Biochemist: What is the target, and what is its site like?

Structural biologist: It is an M67 family peptidase from a Thermoproteota archaeon, possibly just one domain. The site spans helices, strands and loops, and mixes hydrophobic side chains with charged ones.

Biochemist: The target sequence is: MGPLKVEIPERIIEEILRHAMEEMPREACGLLIGRIESSKVLVRGIHRARNLSESHSLYEVDPRDTYRAIEEAESSGLELIGVYHSHPLGAPVPSKIDEERAIPGLIYLIVSGDGSFKAFRLVGDRFEELEISRCIS

The starting minibinder, 91 residues long, is: QESEEEREEILKAIKKLVQENKELLKIVLEDPDIDEEIKEEFRSFYKKVRKMFSSKDVDLARVYRLLILFRQILMFYLRKDDDDDDDDDDQ

In silico complex, binder last:
């Protein structure tokens, strides 16, 4: 099995960045909706989530938003494929807590306050960075 | 993919998760502090995932991910260090 790649439309990147800016100085978070294929993950939409954490260095997705994202994805013939969150004051790299909380099989997209971003997945108990491909549609 | 051994491992994990989610859901459904609207949504969702698992063309990886997510959602609702001994009126 080759390395997993993430394909993200520019409009979705822009929406995630806007959400991150709106939530500063708190972490923004939300769900990624799309399709998982053998060699790539196709992002098709997002569902913004409420962050239940008061901390600027933690996020906790409201489970009502997770449930709604799953319903939205399934009703559209898609699936919940990942989570995004922002590090408003830090680099777009996962924290220890991000790794400990990660669900195998999901993609984790991290956005920095400067607009840079990276994607990860668990391999064993460690994140591996994934290649991102930006697309118009 | 995948060997028959890998398929057997994911099936074993799914069956364990189904049982775990069934037990957690039971506790959520019996908790009077949780909104009835939320309970109905969770009950409906659990039934939907069980139906997916029973289908002939099941995507086992998808079912596994949904069950993991649902377990996390259920566990979030049940993390109560302060008042879980006062919700025992489920006679």
């Amino acid at each position: 099995m080759g390395p997993l790649k993430v394909e993200i439309p520019e409009r979705i990147i822009e929406e995630i960045l806007r959400h991150a800016m709106e939530e500063m100085p708190r972490e923004a978070c939300g769900l990624l909706i799309g399709r998982i294929e053998s060699s790539k993950v196709l992002v098709r939409g997002i569902h913004r989530a409420r962050n239940l954490s008061e901390s600027h260095s933690l996020y906790e997705v409201d489970p009502r938003d997770t449930y709604r994202a799953i319903e939205e994805a399934e009703s559209s013939g898609l699936e919940l494929i990942g989570v995004y969150h922002s590090h408003p004051l830090g680099a777009p790299v996962p924290s220890k807590i991000d790794e400990e909380r990660a669900i195998p099989g999901l993609i984790y997209l991290i956005v920095s306050g400067d607009g840079s971003f990276k994607a990860f997945r668990l391999v064993g108990d460690r994140f591996e960075e994934l290649e991102i491909s930006r697309c118009i549609s | 993919q995948e060997s028959e051994e890998e398929r057997e491992e994911i099936l074993k994990a799914i069956k364990k998760l189904v049982q775990e989610n069934k037990e957690l859901l039971k506790i959520v459904l019996e908790d009077p502090d949780i909104d009835e609207e939320i309970k109905e949504e969770f009950r409906s969702f659990y039934k939907k995932v069980r139906k997916m698992f029973s289908s002939k063309d099941v995507d086992l990886a998808r079912v596994y991910r949904l069950l993991i997510l649902f377990r996390q959602i259920l566990m979030f609702y049940l993390r109560k260090d302060d008042d879980d001994d006062d919700d025992d009126d489920d006679q």

How are changes to it judged?

Structural biologist: Structures and outcomes alike are computed rather than measured, with each effect coming from a comparison of predicted interfaces. Every design is set against the parent sequence, the best so far. The starting binder has no reliable placement on the target.

Biochemist: What does glutamine in place of Met52, in the binder's second helix, do?

Structural biologist: It ranks worse. A hydrophobic side chain turns polar, but neither version docks reliably, so no contact explains the drop.

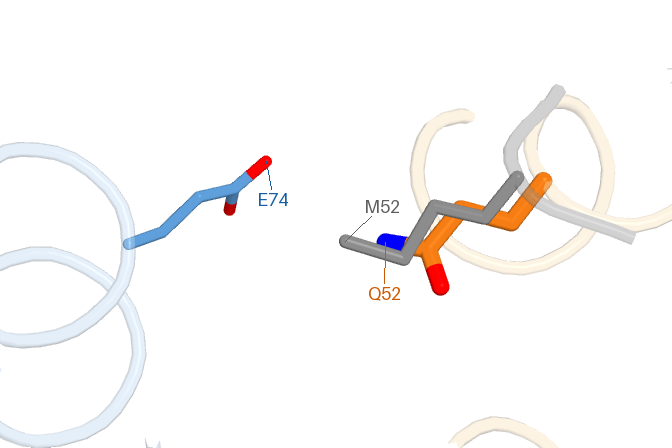
Glutamine in place of binder Met52, with the old side chain gray, the new one orange and target Glu74 blue. The close-ups each come from a single predicted structure, whose polar contacts are dashed; the text goes by what most predictions agree on, which may be fewer bonds.

Biochemist: And isoleucine in place of Phe76, in the binder's third helix?

Structural biologist: Predicted binding is weaker. An aromatic ring gives way to a smaller, branched side chain, and the binder's position stays uncertain.

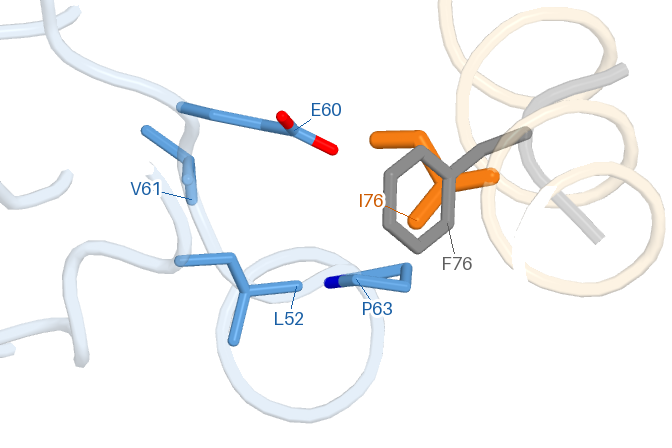
Isoleucine in place of binder Phe76, with target Leu52, Glu60, Val61 and Pro63.

Biochemist: What about histidine in place of both Glu41 and Arg62, in the binder's second and third helices?

Structural biologist: The design ranks about the same, so neither substitution is kept. It does take up a defined position: binder His41 rests against target Tyr67, and binder His62 hydrogen-bonds to target Glu74 and Glu79. Plausible contacts alone don't guarantee a higher rank.

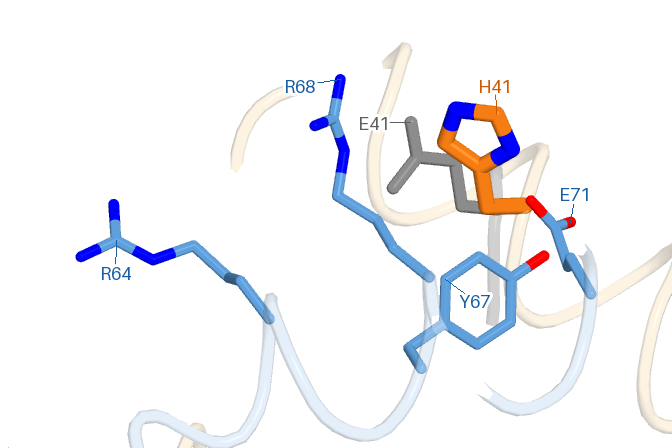
Histidine in place of binder Glu41, with target Arg64, Tyr67, Arg68 and Glu71.

Biochemist: How does glutamine in place of binder Arg62 fare?

Structural biologist: It ranks lower. The side chain stays polar and loses its charge, but without a settled complex I can't identify a cause.

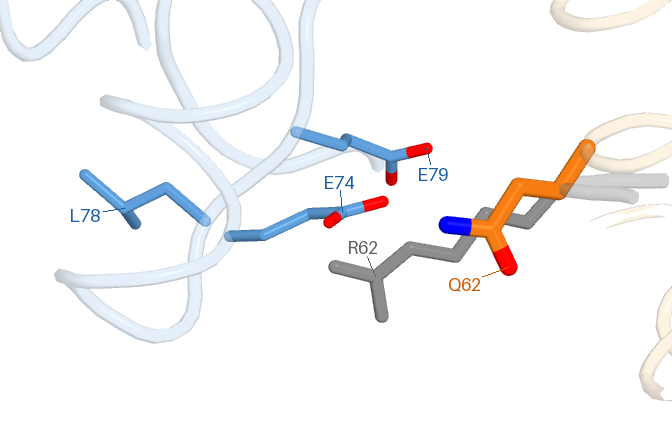
Glutamine in place of binder Arg62, with target Glu74, Leu78 and Glu79.

Biochemist: Leucine in place of binder Phe76?

Structural biologist: Predicted binding is reduced, and the placement is unresolved. With isoleucine also falling short, hydrophobicity alone seems not to replace the ring's size or shape.

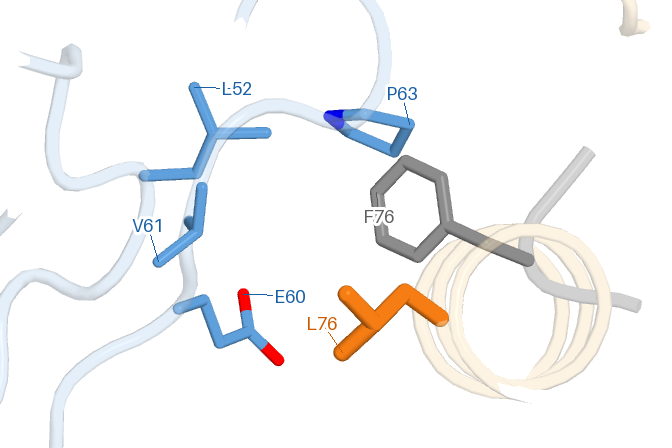
Leucine in place of binder Phe76, with target Leu52, Glu60, Val61 and Pro63.

Biochemist: What happens with methionine in place of Gln72, in the binder's third helix?

Structural biologist: That ranks worse. Methionine lacks the amide's hydrogen-bonding groups, though neither complex is certain enough to show a lost bond.

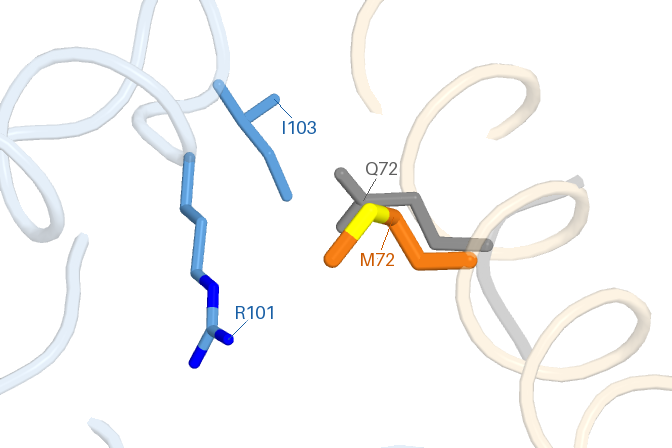
Methionine in place of binder Gln72, with target Arg101 and Ile103.

Biochemist: And aspartate in place of that same Gln72?

Structural biologist: Predicted binding is essentially unchanged, and the parent sequence stays. The aspartate makes no consistent contact with the target. Set beside methionine, it hints that this position tolerates polar side chains better.

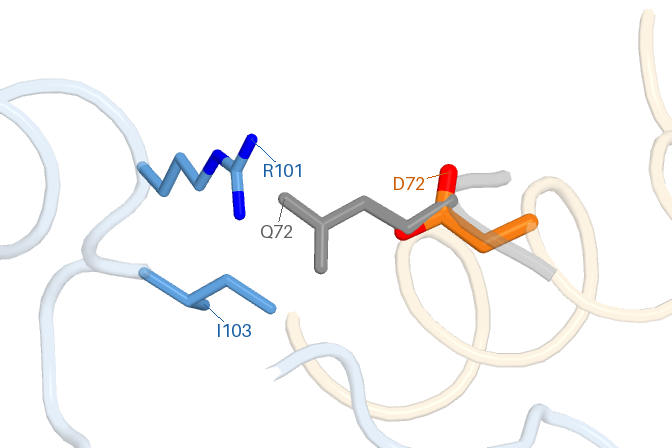
Aspartate in place of binder Gln72, with target Arg101 and Ile103.

Biochemist: Take glutamate in place of Phe45, in the binder's second helix, with tryptophan in place of Arg65, in its third.

Structural biologist: The pair ranks lower, with no dependable docking. One substitution adds an acid and the other trades a positive charge for a bulky ring; either could be responsible.

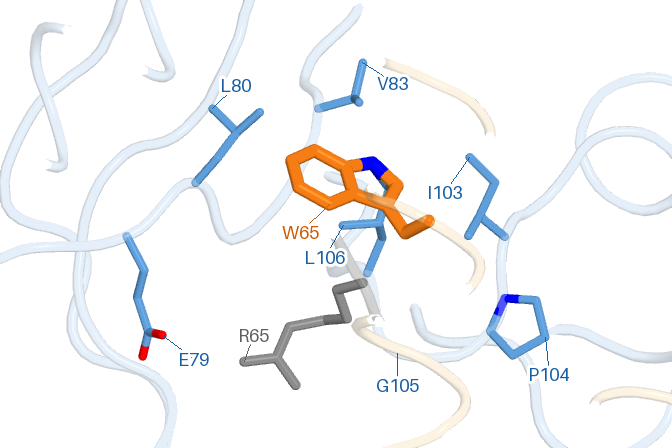
Tryptophan in place of binder Arg65, with target residues including Glu79, Leu80, Ile103 and Gly105.

Biochemist: What about serine in place of binder Phe45, with leucine in place of Arg65?

Structural biologist: This also ranks worse. The binder again gives up both the phenyl ring and the arginine's charge, and its uncertain position leaves the reason open.

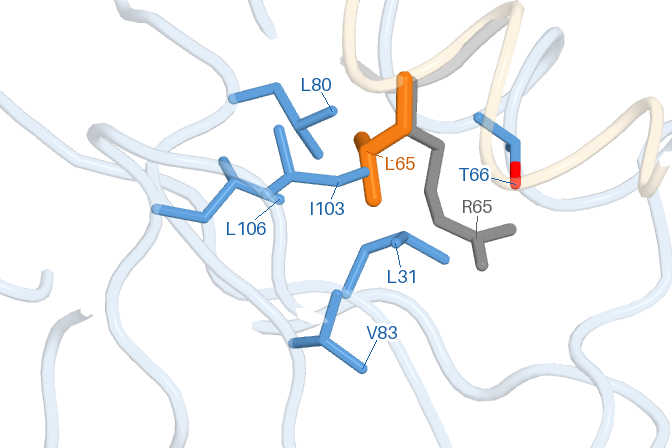
Leucine in place of binder Arg65, with the old binder overlaid on the new pose and target residues including Thr66, Leu80, Ile103 and Leu106.

Biochemist: Tyrosine in place of binder Phe45, together with aspartate in place of Phe76?

Structural biologist: Predicted binding is weaker, with no trustworthy contacts to inspect. That fits the other losses at binder position 76, but the tyrosine's added hydroxyl may contribute.

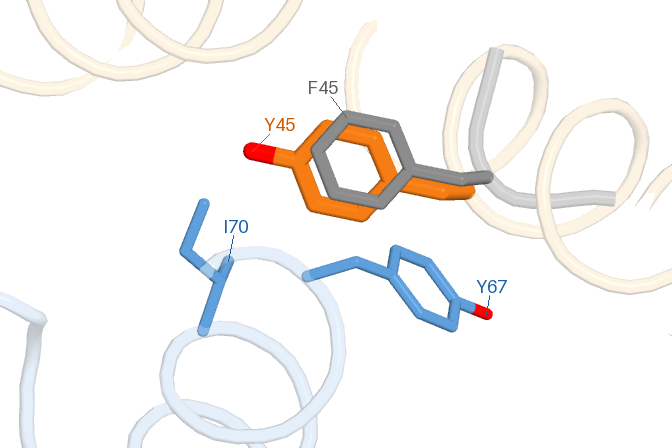
Tyrosine in place of binder Phe45, with target Tyr67 and Ile70.

Biochemist: How about glutamate in place of Ile38, in the binder's second helix?

Structural biologist: It ranks lower. Putting a charge at a hydrophobic position could disturb packing, although the complex is too uncertain to show it.

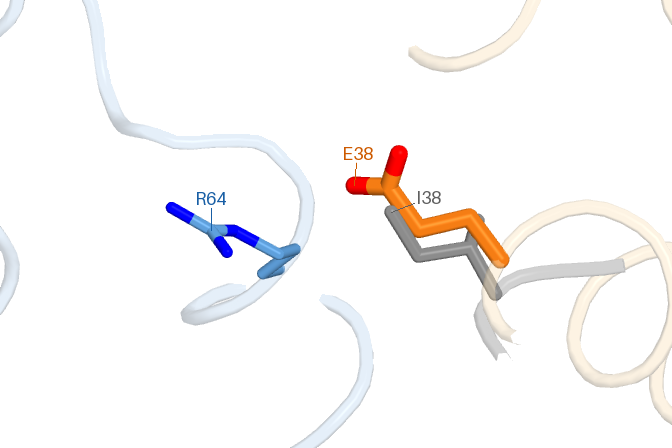
Glutamate in place of binder Ile38, with target Arg64.

Biochemist: And glutamine in place of binder Glu41, with lysine in place of Leu66 in the third helix?

Structural biologist: Predicted binding is reduced. Both substitutions shift the binder's charge in the positive direction, but it finds no clear placement and their effects can't be separated. The parent sequence is still the starting one.

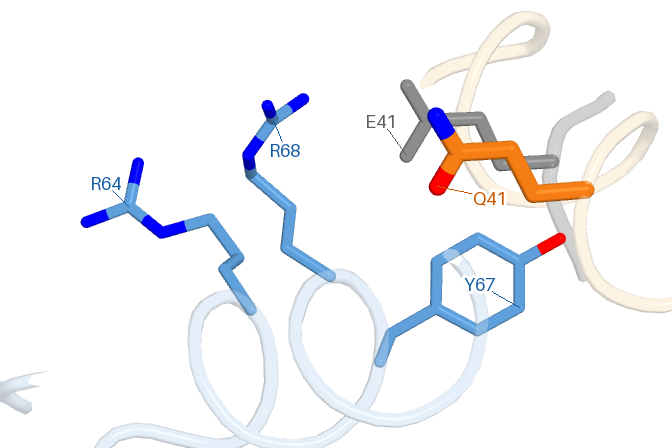
Glutamine in place of binder Glu41, with target Arg64, Tyr67 and Arg68.

Biochemist: What comes of leucine in place of binder Phe45, with histidine in place of Arg62?

Structural biologist: The design ranks better and becomes the parent sequence. The previously unplaced binder now has a defined position. Its Leu45 packs against target Tyr67 and Ile70, a good hydrophobic match, while its His62 hydrogen-bonds to target Glu74 and lies against Glu79. That histidine also appears in the earlier pair that docks, so it may help set the orientation, but neither substitution is tested alone.

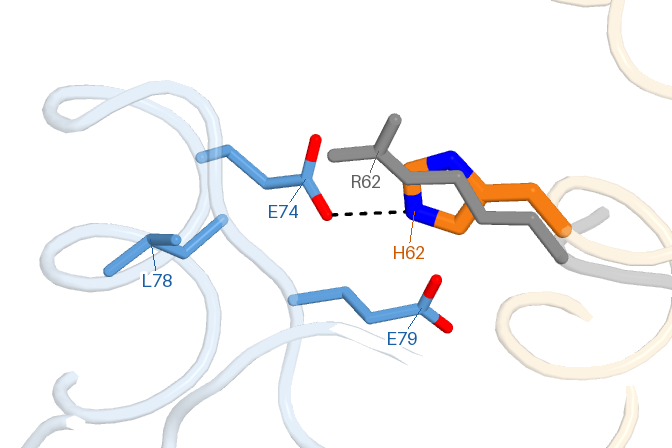
Histidine in place of binder Arg62, with target Glu74, Leu78 and Glu79.

Biochemist: Leucine in place of Lys48, in the binder's second helix?

Structural biologist: Predicted binding is improved, and the leucine is carried forward. The lysine forms a salt bridge with target Glu71, whereas the leucine leans on target Glu74. These contacts don't readily explain the gain. Perhaps the bridge is worth little, as exposed ones often are, and leucine suits the helix.

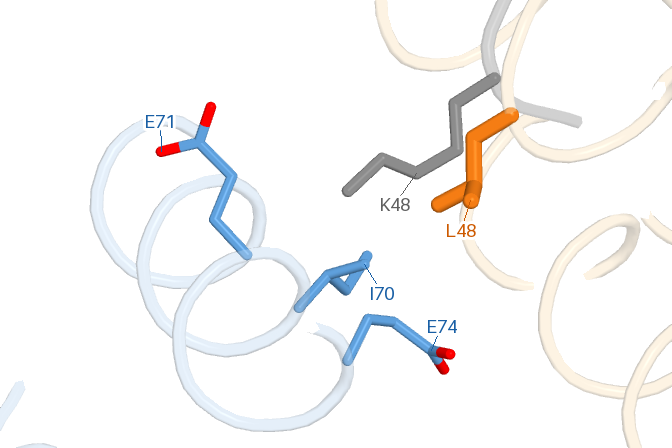
Leucine in place of binder Lys48, with target Ile70, Glu71 and Glu74.

Biochemist: What about threonine in place of Ser44, in the same binder helix?

Structural biologist: It ranks about level, so serine stays. Both side chains only graze target Tyr67, and the extra methyl group apparently adds little.

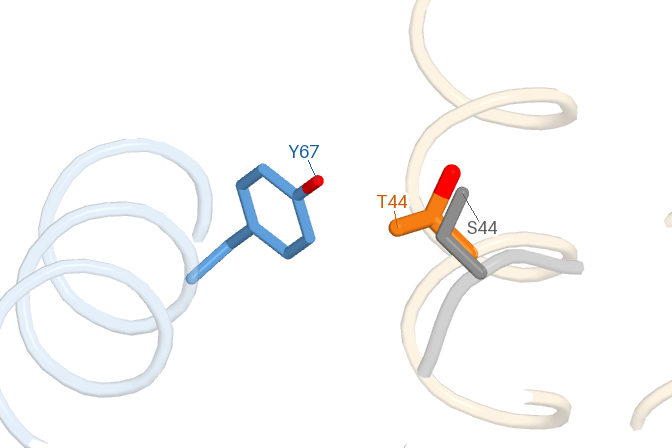
Threonine in place of binder Ser44, with target Tyr67.

Biochemist: And methionine in place of Ile73, in the binder's third helix?

Structural biologist: Predicted binding is much stronger, making this the new parent sequence. Isoleucine contacts only target Thr66, while methionine reaches Pro63, Thr66 and Tyr67. Elsewhere, binder Ser44 now packs against target Tyr67, and binder Leu69 against target Ile103. The longer, flexible side chain probably fits along the target helix and lets both binder helices settle more snugly.

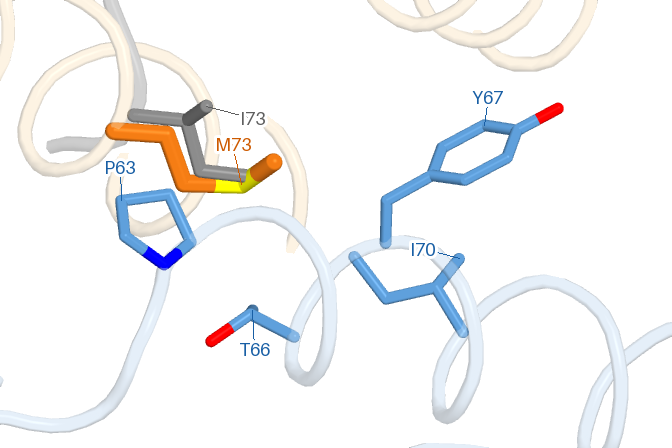
Methionine in place of binder Ile73, with target Pro63, Thr66, Tyr67 and Ile70.

Biochemist: How does leucine in place of binder Glu41 fare?

Structural biologist: It ranks far worse and is dropped. Glutamate makes a salt bridge with target Arg64 and rests on Tyr67. Leucine touches both, plus target Pro63, but cannot pair with the charge. Binder Leu48, Leu66 and Leu69 gain contacts, yet binder Ile38 loses target Arg64, binder Leu45 loses target Ile70, and binder His62 loses its hydrogen bond to target Glu74. I infer that the bridge helps hold this interface in register, although histidine at position 41 is tolerated in the earlier pair, on a different parent sequence.

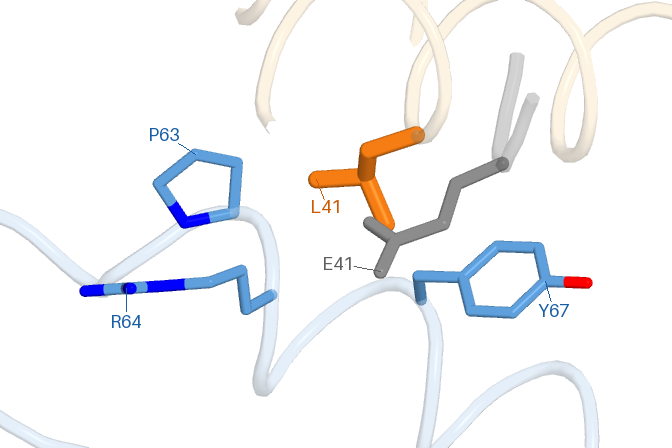
Leucine in place of binder Glu41, with target Pro63, Arg64 and Tyr67.

Biochemist: Take lysine in place of Arg65 and methionine in place of Leu69, both in the binder's third helix.

Structural biologist: Predicted binding is far weaker, so neither is kept. In the parent sequence, binder Arg65 forms a salt bridge with target Glu79 and lies against Ile36 and Gly105, while binder Leu69 nestles among target Leu80, Ile103 and Leu106. With the substitutions, the binder no longer docks reliably. Charge and hydrophobicity are preserved, so shape probably matters at one or both positions.

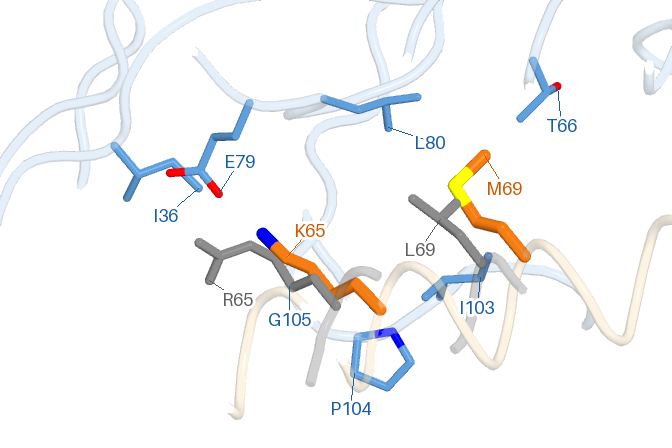
Lysine in place of binder Arg65 and methionine in place of Leu69, with target residues including Ile36, Glu79, Leu80 and Ile103.

Biochemist: What about glutamate in place of Asp35, in a binder loop?

Structural biologist: The rank is about the same, and aspartate stays. It has no stable target contact, and the longer glutamate merely brushes target Arg64, apparently too lightly to matter.

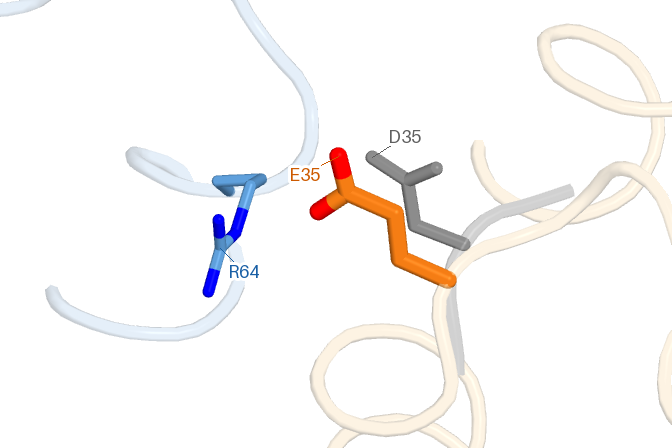
Glutamate in place of binder Asp35, with target Arg64.

Biochemist: Which design is best overall?

Structural biologist: The binder with leucine in place of both Phe45 and Lys48, histidine in place of Arg62 and methionine in place of Ile73. It ranks far better than the start, and its interface is predicted with confidence.

Its sequence is: QESEEEREEILKAIKKLVQENKELLKIVLEDPDIDEEIKEEFRSLYKLVRKMFSSKDVDLAHVYRLLILFRQMLMFYLRKDDDDDDDDDDQ

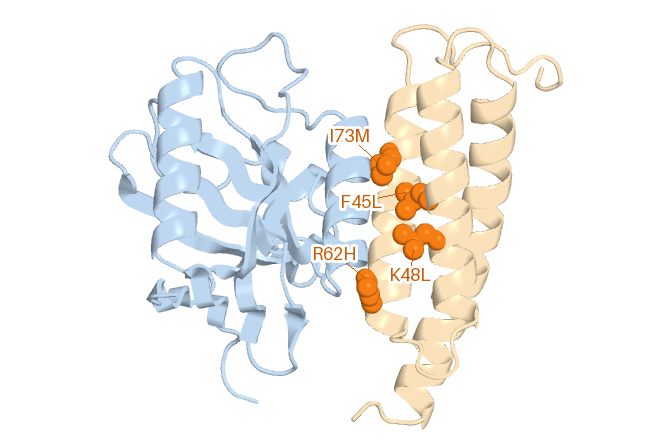
The whole final complex, with the target pale blue, the binder pale orange and side chains that differ from the start as orange spheres.

Biochemist: So what does this target want from a binder?

Structural biologist: The predictions favor two helices presenting a hydrophobic center with polar partners around it. In the center, they favor a long, flexible methionine at binder position 73, against target Pro63, Thr66 and Tyr67. Binder Leu45 and Leu66 cover target Ile70, and binder Ile68 and Leu69 meet the patch around target Ile103. The binder's aromatic Phe76 and Tyr77 lie against target Pro63. Leucine is also favored over lysine at binder position 48, though it has no steady contact in the final complex.

Around that center, binder Glu37 and Glu41 pair with target Arg64, and binder Arg65 with target Glu79. Binder His62 hydrogen-bonds to target Glu74, and binder Gln72 to the backbone of target Arg101.

Biochemist: And what should a binder avoid?

Structural biologist: The predictions strongly disfavor trading the salt bridge of binder Glu41 for leucine's packing, or replacing binder Arg65 and Leu69 together, even with similar residues. They also disfavor removing the binder's ring at 76, or giving it glutamate at 38, glutamine at 52 or methionine at 72, though those comparisons involve uncertain complexes and their structural reasons remain tentative.